# Lab notebook: a two-helix minibinder against RNA polymerase subunit sigma

The target is RNA polymerase subunit sigma from Sphingobacterium, possibly a single domain of it.

Target sequence: MEQLDDTELFTRIQADDRYAFSELVNRYSDILFRFIQRRVSCIEDSEDILQEVFVSLWNQRLHITIAYSLYPYLFQTAKYKIIDWTINEQKKIVRAEKLLANFQEESTSPTSEEELLAKELAQLIDTEIEKMPTTMKSAFSLSRKEAMSIKDIASELALSEQTVKNNISLALGWLKLRFK

Starting binder, the first baseline: MLSKKERIEILEEKVDEEFEEAFDSIIKNPPPDEKELKAKLMEEPNKFHKEFEERKDKILAEPE

Co-folded model of the target and the binder:
């Protein structure tokens, strides 16, 4: 099974051979996952996209043709899934920005509804922070939640100040894409 | 000496690297409108797939 090239393997997959499909998954899982995770840092979302790519191949197996390898189909599918994920994350950011804008009316005594909206926005922001790569998440969390200086964050994480600045900038870009 | 198959496999990876650079460029300076962002991002897989197909066809057309 491992010795079959992609065209032979795919012919068996078109005949509903689940062992051939499992071999394809073994062949491509690592490189697809690494590709996905460069754009989708949340492990759970990356795993979901990876699964969707292989499910798409299985569901479309009778409707596609390949020349030499399944690589172009698998990676093209992954690219579309990553883009869909990015747009859906942008929608979360826009919704959170609308909630924040509505909440920023000049009030020193928020109502129960305003408190609920603020809690929902904080949860959305926290969810996005948890999706960040570890260094980016750590640097941004220390900056935002602990009000630590760049110098203190660098000491805490054992990183250079430039690396901390870069990660905070990337975290802000991450959130701006998602909460614009 | 690389076979046509091996050259096509290398081309696949090269085109994906070019896609990644274009994707990163868009994300670093995204348009403010969601529809514009989606349209711009969705353009890139199609563009690079077309370029891949054109380069692949040139490899396949070469004499042995």
């Amino acid at each position: 099974m491992e010795q079959l090239d992609d065209t032979e393997l795919f012919t068996r997959i078109q005949a509903d051979d689940r062992y051939a499909f499992s071999e394809l998954v073994n062949r491509y899982s690592d490189i697809l996952f690494r590709f996905i995770q460069r754009r989708v840092s949340c492990i759970e979302d990356s795993e979901d996209i990876l699964q969707e790519v292989f499910v798409s191949l299985w569901n479309q197996r009778l409707h596609i043709t390949i020349a030499y390898s399944l690589y172009p189909y698998l990676f093209q599918t992954a690219k579309y899934k990553i883009i869909d994920w990015t747009i859906n994350e942008q929608k979360k950011i826009v919704r959170a920005e609308k909630l924040l804008a509505n909440f920023q009316e000049e009030s020193t005594s928020p109502t129960s509804e305003e408190e609920l909206l603020a809690k929902e926005l904080a949860q959305l922001i926290d969810t996005e922070i948890e999706k960040m790569p570890t260094t980016m998440k750590s640097a941004f969390s220390l900056s935002r939640k602990e009000a630590m200086s760049i110098k203190d964050i660098a000491s805490e994480l054992a990183l250079s100040e430039q690396t901390v600045k870069n990660n905070i900038s990337l975290a802000l870009g991450w959130l701006k894409l998602r909460f614009k | 000496m690389l076979s046509k198959k091996e050259r096509i496999e290398i081309l696949e990876e090269k085109v994906d690297e070019e896609f990644e650079e274009a994707f990163d460029s868009i994300i670093k300076n995204p348009p403010p409108d969601e529809k514009e962002l989606k349209a711009k991002l969705m353009e890139e897989p199609n563009k690079f797939h077309k370029e891949f197909e054109e380069r692949k066809d040139k490899i396949l057309a070469e004499p042995e």

Nothing here was tested at the bench; the structures and every effect on binding are a model's predictions.

## Step 1: Met42 to Arg

Met42 sat on the binder's second helix, where it packed against the target's Tyr80 and Ile83. The swap put a long, positively charged side chain in its place. Predicted affinity was lower, and the baseline stayed as it was. The model gave no reliable placement for Arg42, so its new contacts can't be read. A likely reason is that a charged group suits the greasy side chain of Ile83 poorly.

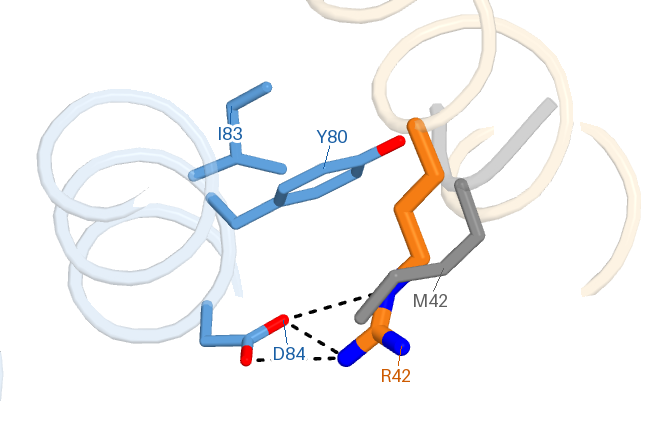
Binder Met42 (gray) swapped to Arg (orange), with target residues Tyr80, Ile83 and Asp84 in blue. Throughout, dashed lines are the polar contacts of just the one model drawn; the text counts only contacts that most of the models share.

## Step 2: Phe19 to Leu

Phe19, on the binder's first helix, packed on the target's Phe35 and Lys79. Leucine kept the position hydrophobic but removed the aromatic ring. The variant was predicted to bind worse, so Phe19 stayed. No dependable pose came with it; the smaller, non-aromatic side chain probably covered Phe35 less well.

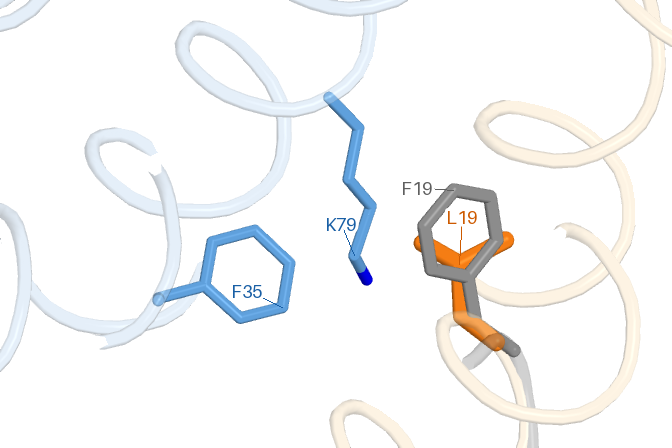
Binder Phe19 swapped to Leu, laid onto the earlier design's pose, with target residues Phe35 and Lys79.

## Step 3: Asn46 to Asp

Asn46, on the second helix, made a hydrogen bond to the target's Tyr80. The swap changed a neutral amide into a negatively charged carboxylate of nearly the same size. This design was predicted to bind better, and Asp46 joined the baseline. In the model it kept the bond to Tyr80 and added one to the target's Gln76, which may account for the gain.

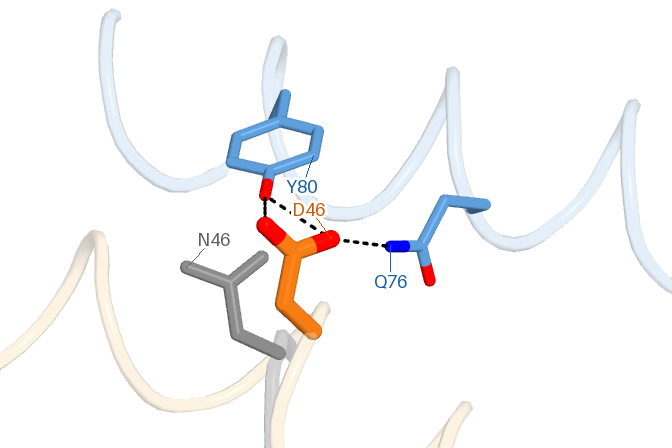
Binder Asn46 swapped to Asp, with target residues Gln76 and Tyr80.

## Step 4: His49 to Phe

One turn along from Asp46, His49 made only slight contact with the target's Pro72 and Gln76. Phenylalanine offered a larger, purely hydrophobic ring. Predicted affinity was lower, and His49 remained. Phe49 did pack on Gln76, but Asp46 lost its hydrogen bond to that same residue, a plausible cost of the swap.

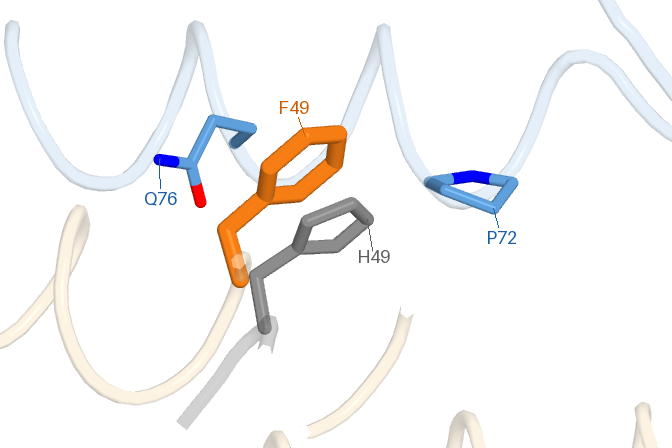
Binder His49 swapped to Phe, with target residues Pro72 and Gln76.

## Step 5: Glu34 to Phe, with Lys56 to Gln

Both residues were on the second helix. Glu34 packed on the target's Ile87 and Lys91 and formed a salt bridge with Lys91; Lys56 packed on the target's Tyr68. The pair was predicted to bind better, and both swaps entered the baseline. Phe34 now packed on the target's Gln90, Lys91 and Val94, while Gln56 only grazed Ala67 and Tyr68. The wider hydrophobic contact at position 34 may have outweighed the lost salt bridge, but the two swaps were not separated.

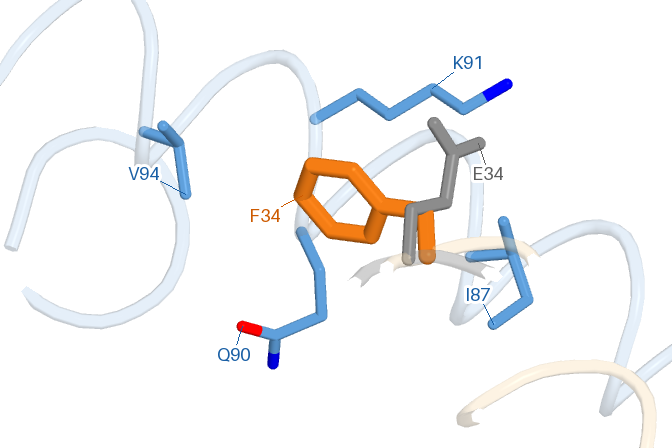
Binder Glu34 swapped to Phe, with target residues Ile87, Gln90, Lys91 and Val94.

## Step 6: Leu41 to Gln

Leu41, on the second helix, packed on the target's Ile83. Glutamine is similar in length but polar. Predicted affinity was far lower, and Leu41 was retained. No trustworthy pose emerged; a polar group set against a hydrophobic isoleucine is the likely problem.

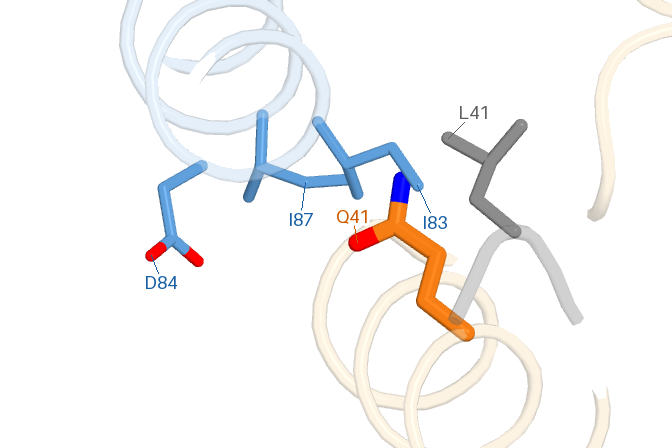
Binder Leu41 swapped to Gln, laid onto the earlier design's pose, with target residues Ile83, Asp84 and Ile87.

## Step 7: Phe34 to Glu, with Leu41 to Val

This step returned position 34 to its original glutamate, giving up the packing on the target's Gln90, Lys91 and Val94. It also shortened Leu41, the neighbor of target Ile83, to valine. The double variant was predicted to bind far worse, and neither swap was kept. Neither residue had a reliable pose. Both changes reduced hydrophobic bulk, which may be why, though their shares can't be told apart.

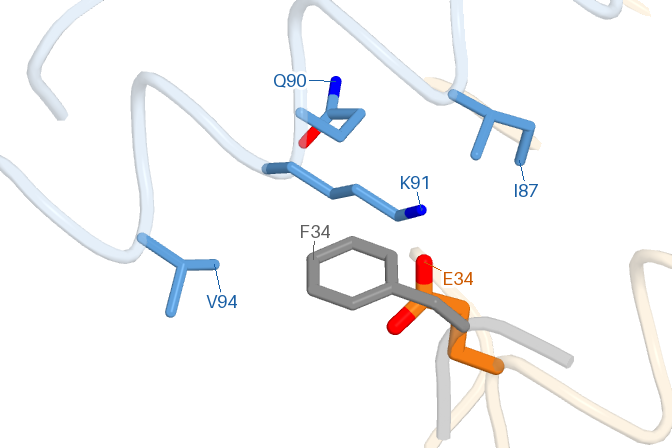
Binder Phe34 swapped to Glu, laid onto the earlier design's pose, with target residues Ile87, Gln90, Lys91 and Val94.

## Step 8: Leu41 to Ser

Here Leu41, still packed on the target's Ile83, was replaced by a small, polar serine. Again predicted affinity was far lower, and the baseline did not change. The new side chain had no dependable placement. Serine is too short and too polar to replace leucine's hydrophobic contact, which probably explains the drop.

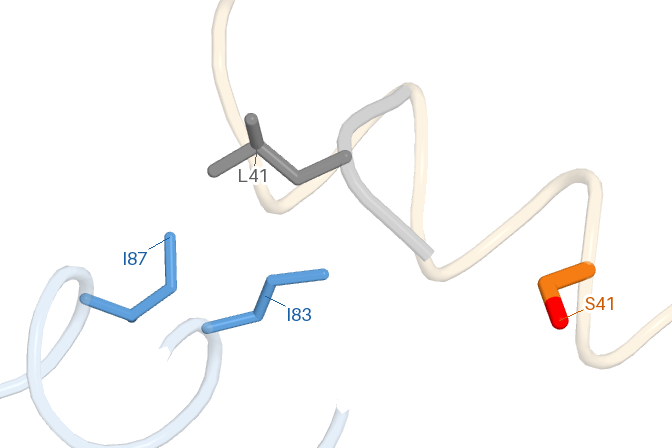
Binder Leu41 swapped to Ser, laid onto the earlier design's pose, with target residues Ile83 and Ile87.

## Step 9: Phe19 to Gln, with Asp46 to Asn

In the baseline, Phe19 packed on the target's Phe35, Lys79 and Ile83, and Asp46 held hydrogen bonds to Gln76 and Tyr80. One swap made position 19 polar; the other restored the original asparagine at 46. The pair was predicted to bind far worse and was dropped. With no reliable pose, the contacts can't apportion the loss, though removing the aromatic ring beside Phe35 likely contributed.

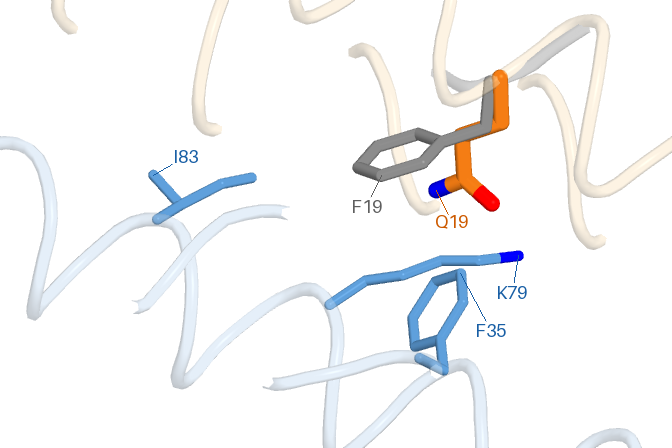
Binder Phe19 swapped to Gln, laid onto the earlier design's pose, with target residues Phe35, Lys79 and Ile83.

## Step 10: Glu12 to Tyr, with Asp46 to Leu

Glu12, on the first helix, hydrogen-bonded to the target's Ser69 and packed on Tyr71. Asp46 bonded to Gln76 and Tyr80. Both acids gave way to bulkier or greasier side chains. Predicted affinity was far lower, and both acids stayed. The poses were unreliable; leucine cannot make Asp46's side-chain hydrogen bonds, a probable part of the loss.

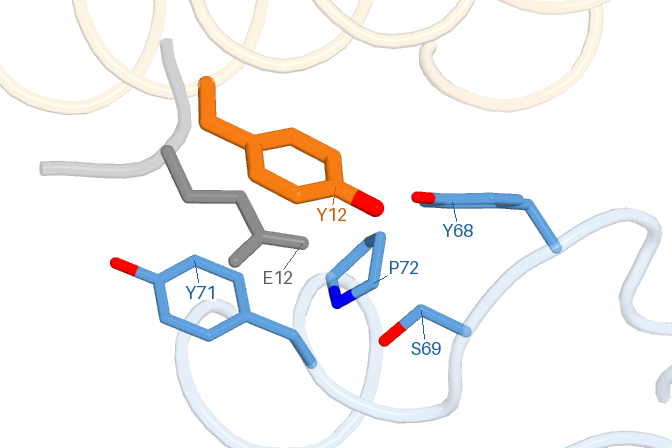
Binder Glu12 swapped to Tyr, with target residues Tyr68, Ser69, Tyr71 and Pro72.

## Step 11: Glu12 to Asn, Asp16 to Asn, Pro45 to Ala

Glu12 made the contacts just described. Asp16, one turn further along the first helix, packed on the target's Phe35 and Tyr71, hydrogen-bonded to Tyr71 and formed a salt bridge with Lys79. Pro45, on the second helix, packed on Lys79, Tyr80 and Ile83. The triple variant was predicted to bind far better, and all three swaps joined the baseline.

Asn12 packed on the target's Tyr71 and Phe75. Asn16 packed on Phe35 and Phe75 and kept a hydrogen bond to Lys79, without the salt bridge. Ala45 touched only Lys79. Elsewhere, binder Glu9 gained packing on Tyr71, while Phe23 lost its contact with Ile83. With contacts both gained and lost, they don't clearly explain so large a gain, and no single swap can claim it.

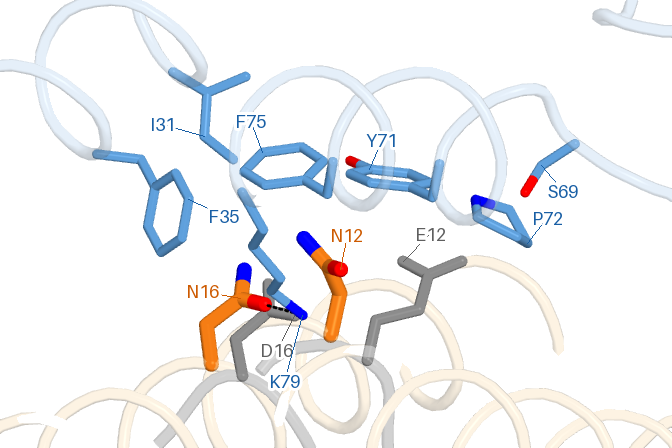
Binder Asp16 and Glu12 each swapped to Asn, with target residues Ile31, Phe35, Ser69, Tyr71, Pro72, Phe75 and Lys79.

## Step 12: Phe23 to Lys

Phe23, on the first helix, packed on the target's Arg39 and Thr86. Lysine replaced its ring with a flexible, positive chain. The variant was predicted to bind far worse, so Phe23 stayed. Lys23 held no lasting contact with the target, perhaps because its charge was repelled by Arg39.

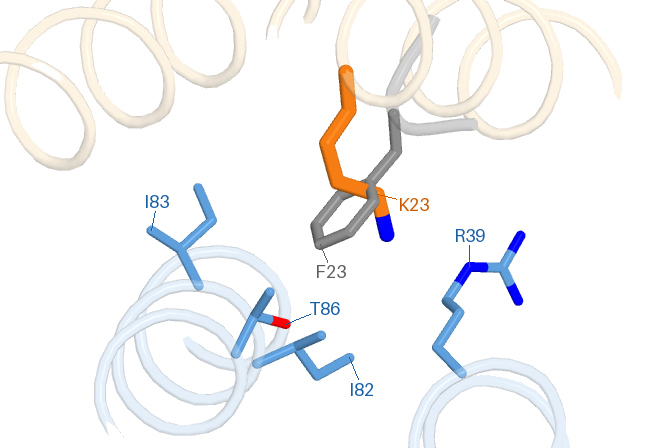
Binder Phe23 swapped to Lys, with target residues Arg39, Ile82, Ile83 and Thr86.

## Step 13: Glu9 to Ala, with His49 to Phe

Glu9, on the first helix, packed on the target's Tyr71; His49 packed on Pro72 and Gln76. Predicted affinity was essentially unchanged, and neither swap was adopted. Ala9 and Phe49 touched the same target residues as their predecessors, which fits the flat result.

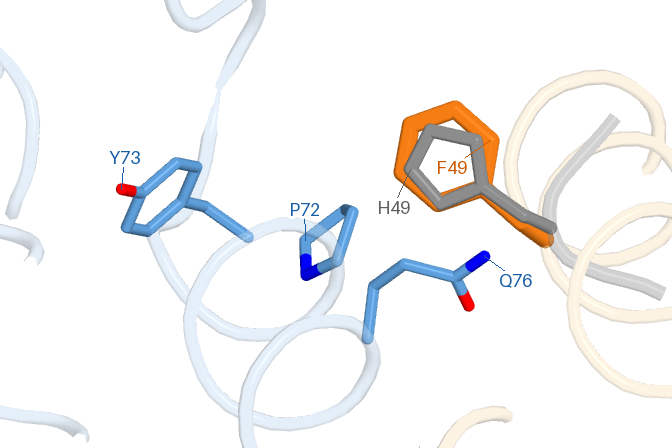
Binder His49 swapped to Phe, with target residues Pro72, Tyr73 and Gln76.

## Step 14: Glu9 to Val, Asn16 to Ser, Glu53 to Lys

Glu9 packed on the target's Tyr71, Asn16 on Phe35 and Phe75 with a hydrogen bond to Lys79, and Glu53, on the second helix, brushed Pro72. Together the swaps left predicted affinity about level, and the baseline stood. Val9 still packed on Tyr71. Ser16 kept only Phe35, while Lys53 packed on Pro72 and Gln56 gained a hydrogen bond to Ser69. These losses and gains may have offset each other.

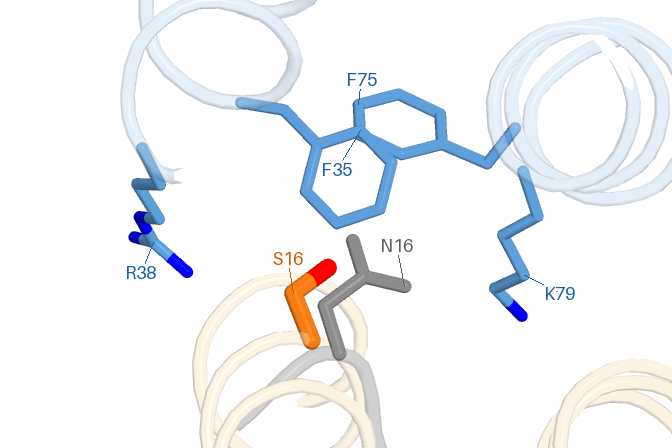
Binder Asn16 swapped to Ser, with target residues Phe35, Arg38, Phe75 and Lys79.

## Step 15: Asn12 to Phe, with Gln56 to Met

Asn12 packed on the target's Tyr71 and Phe75; Gln56 lightly touched Tyr68, Ser69 and Pro72. Both became more hydrophobic. The pair was predicted to bind worse and was not carried forward. Phe12 kept both of Asn12's contacts, but Met56 found no stable one and Glu9 lost Tyr71. Ala45 gained a backbone hydrogen bond to Gln76. The lost contacts may explain the drop, without showing which swap was responsible.

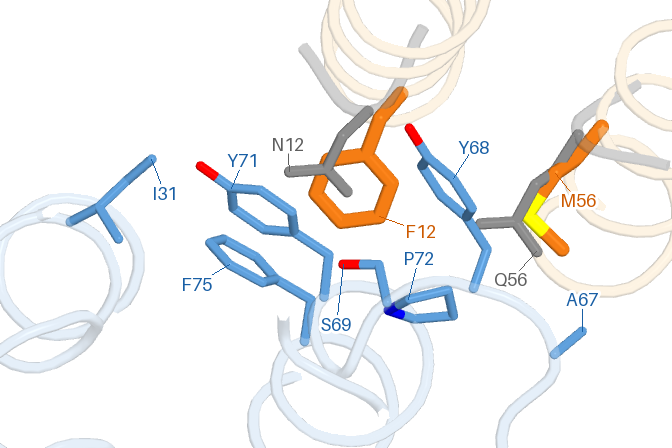
Binder Asn12 swapped to Phe and Gln56 to Met, with target residues Ile31, Ala67, Tyr68, Ser69, Tyr71, Pro72 and Phe75.

## The best design

The best design was the one from step 11, predicted to bind far better than the start. It carries Asn12, Asn16, Phe34, Ala45, Asp46 and Gln56.

Final binder sequence: MLSKKERIEILNEKVNEEFEEAFDSIIKNPPPDFKELKAKLMEEADKFHKEFEERQDKILAEPE

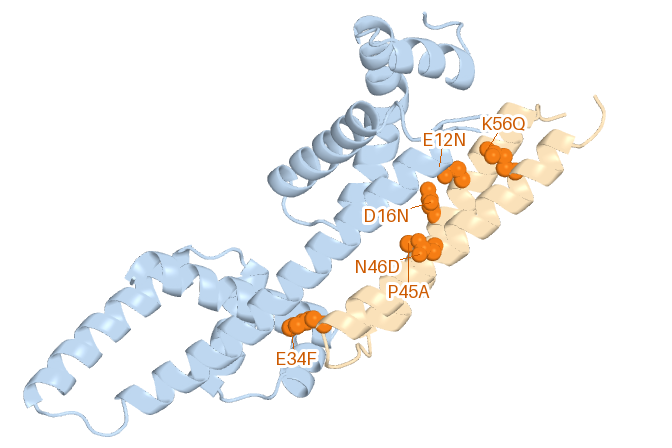
The whole final complex, target pale blue and binder pale orange, with side chains that differ from the start as orange spheres.

## What this target wants from a binder

The predictions favor a hydrophobic core spread over both binder helices. Leu41, against the target's Ile83, is the clearest case: glutamine and serine each failed badly alone, and valine fared no better alongside a second swap. Met42 was preferred to arginine, Phe19 to leucine, and Phe23 to lysine. Polar or charged replacements at 23, 41 and 42 are best avoided. Phe34 also looks favorable, though it was never tested alone.

Around that core, polar groups need matching partners. Asp46 suits the target's Gln76 and Tyr80, and its gain over asparagine was seen in isolation. Asn12 and Asn16 arrived with Ala45 in the largest improvement, so their separate merits are unknown. Aromatic residues at 12 appeared only in losing pairs, which advises caution rather than a ban. The modelled salt bridges from Glu20 and Asp24 to the target's Arg39 suggest keeping acids there, though neither was tested.

The edge looks more forgiving. Changes at 9 were tolerated in combination, and phenylalanine at 49 was predicted to hurt in an earlier baseline but made little difference later, paired with Ala9.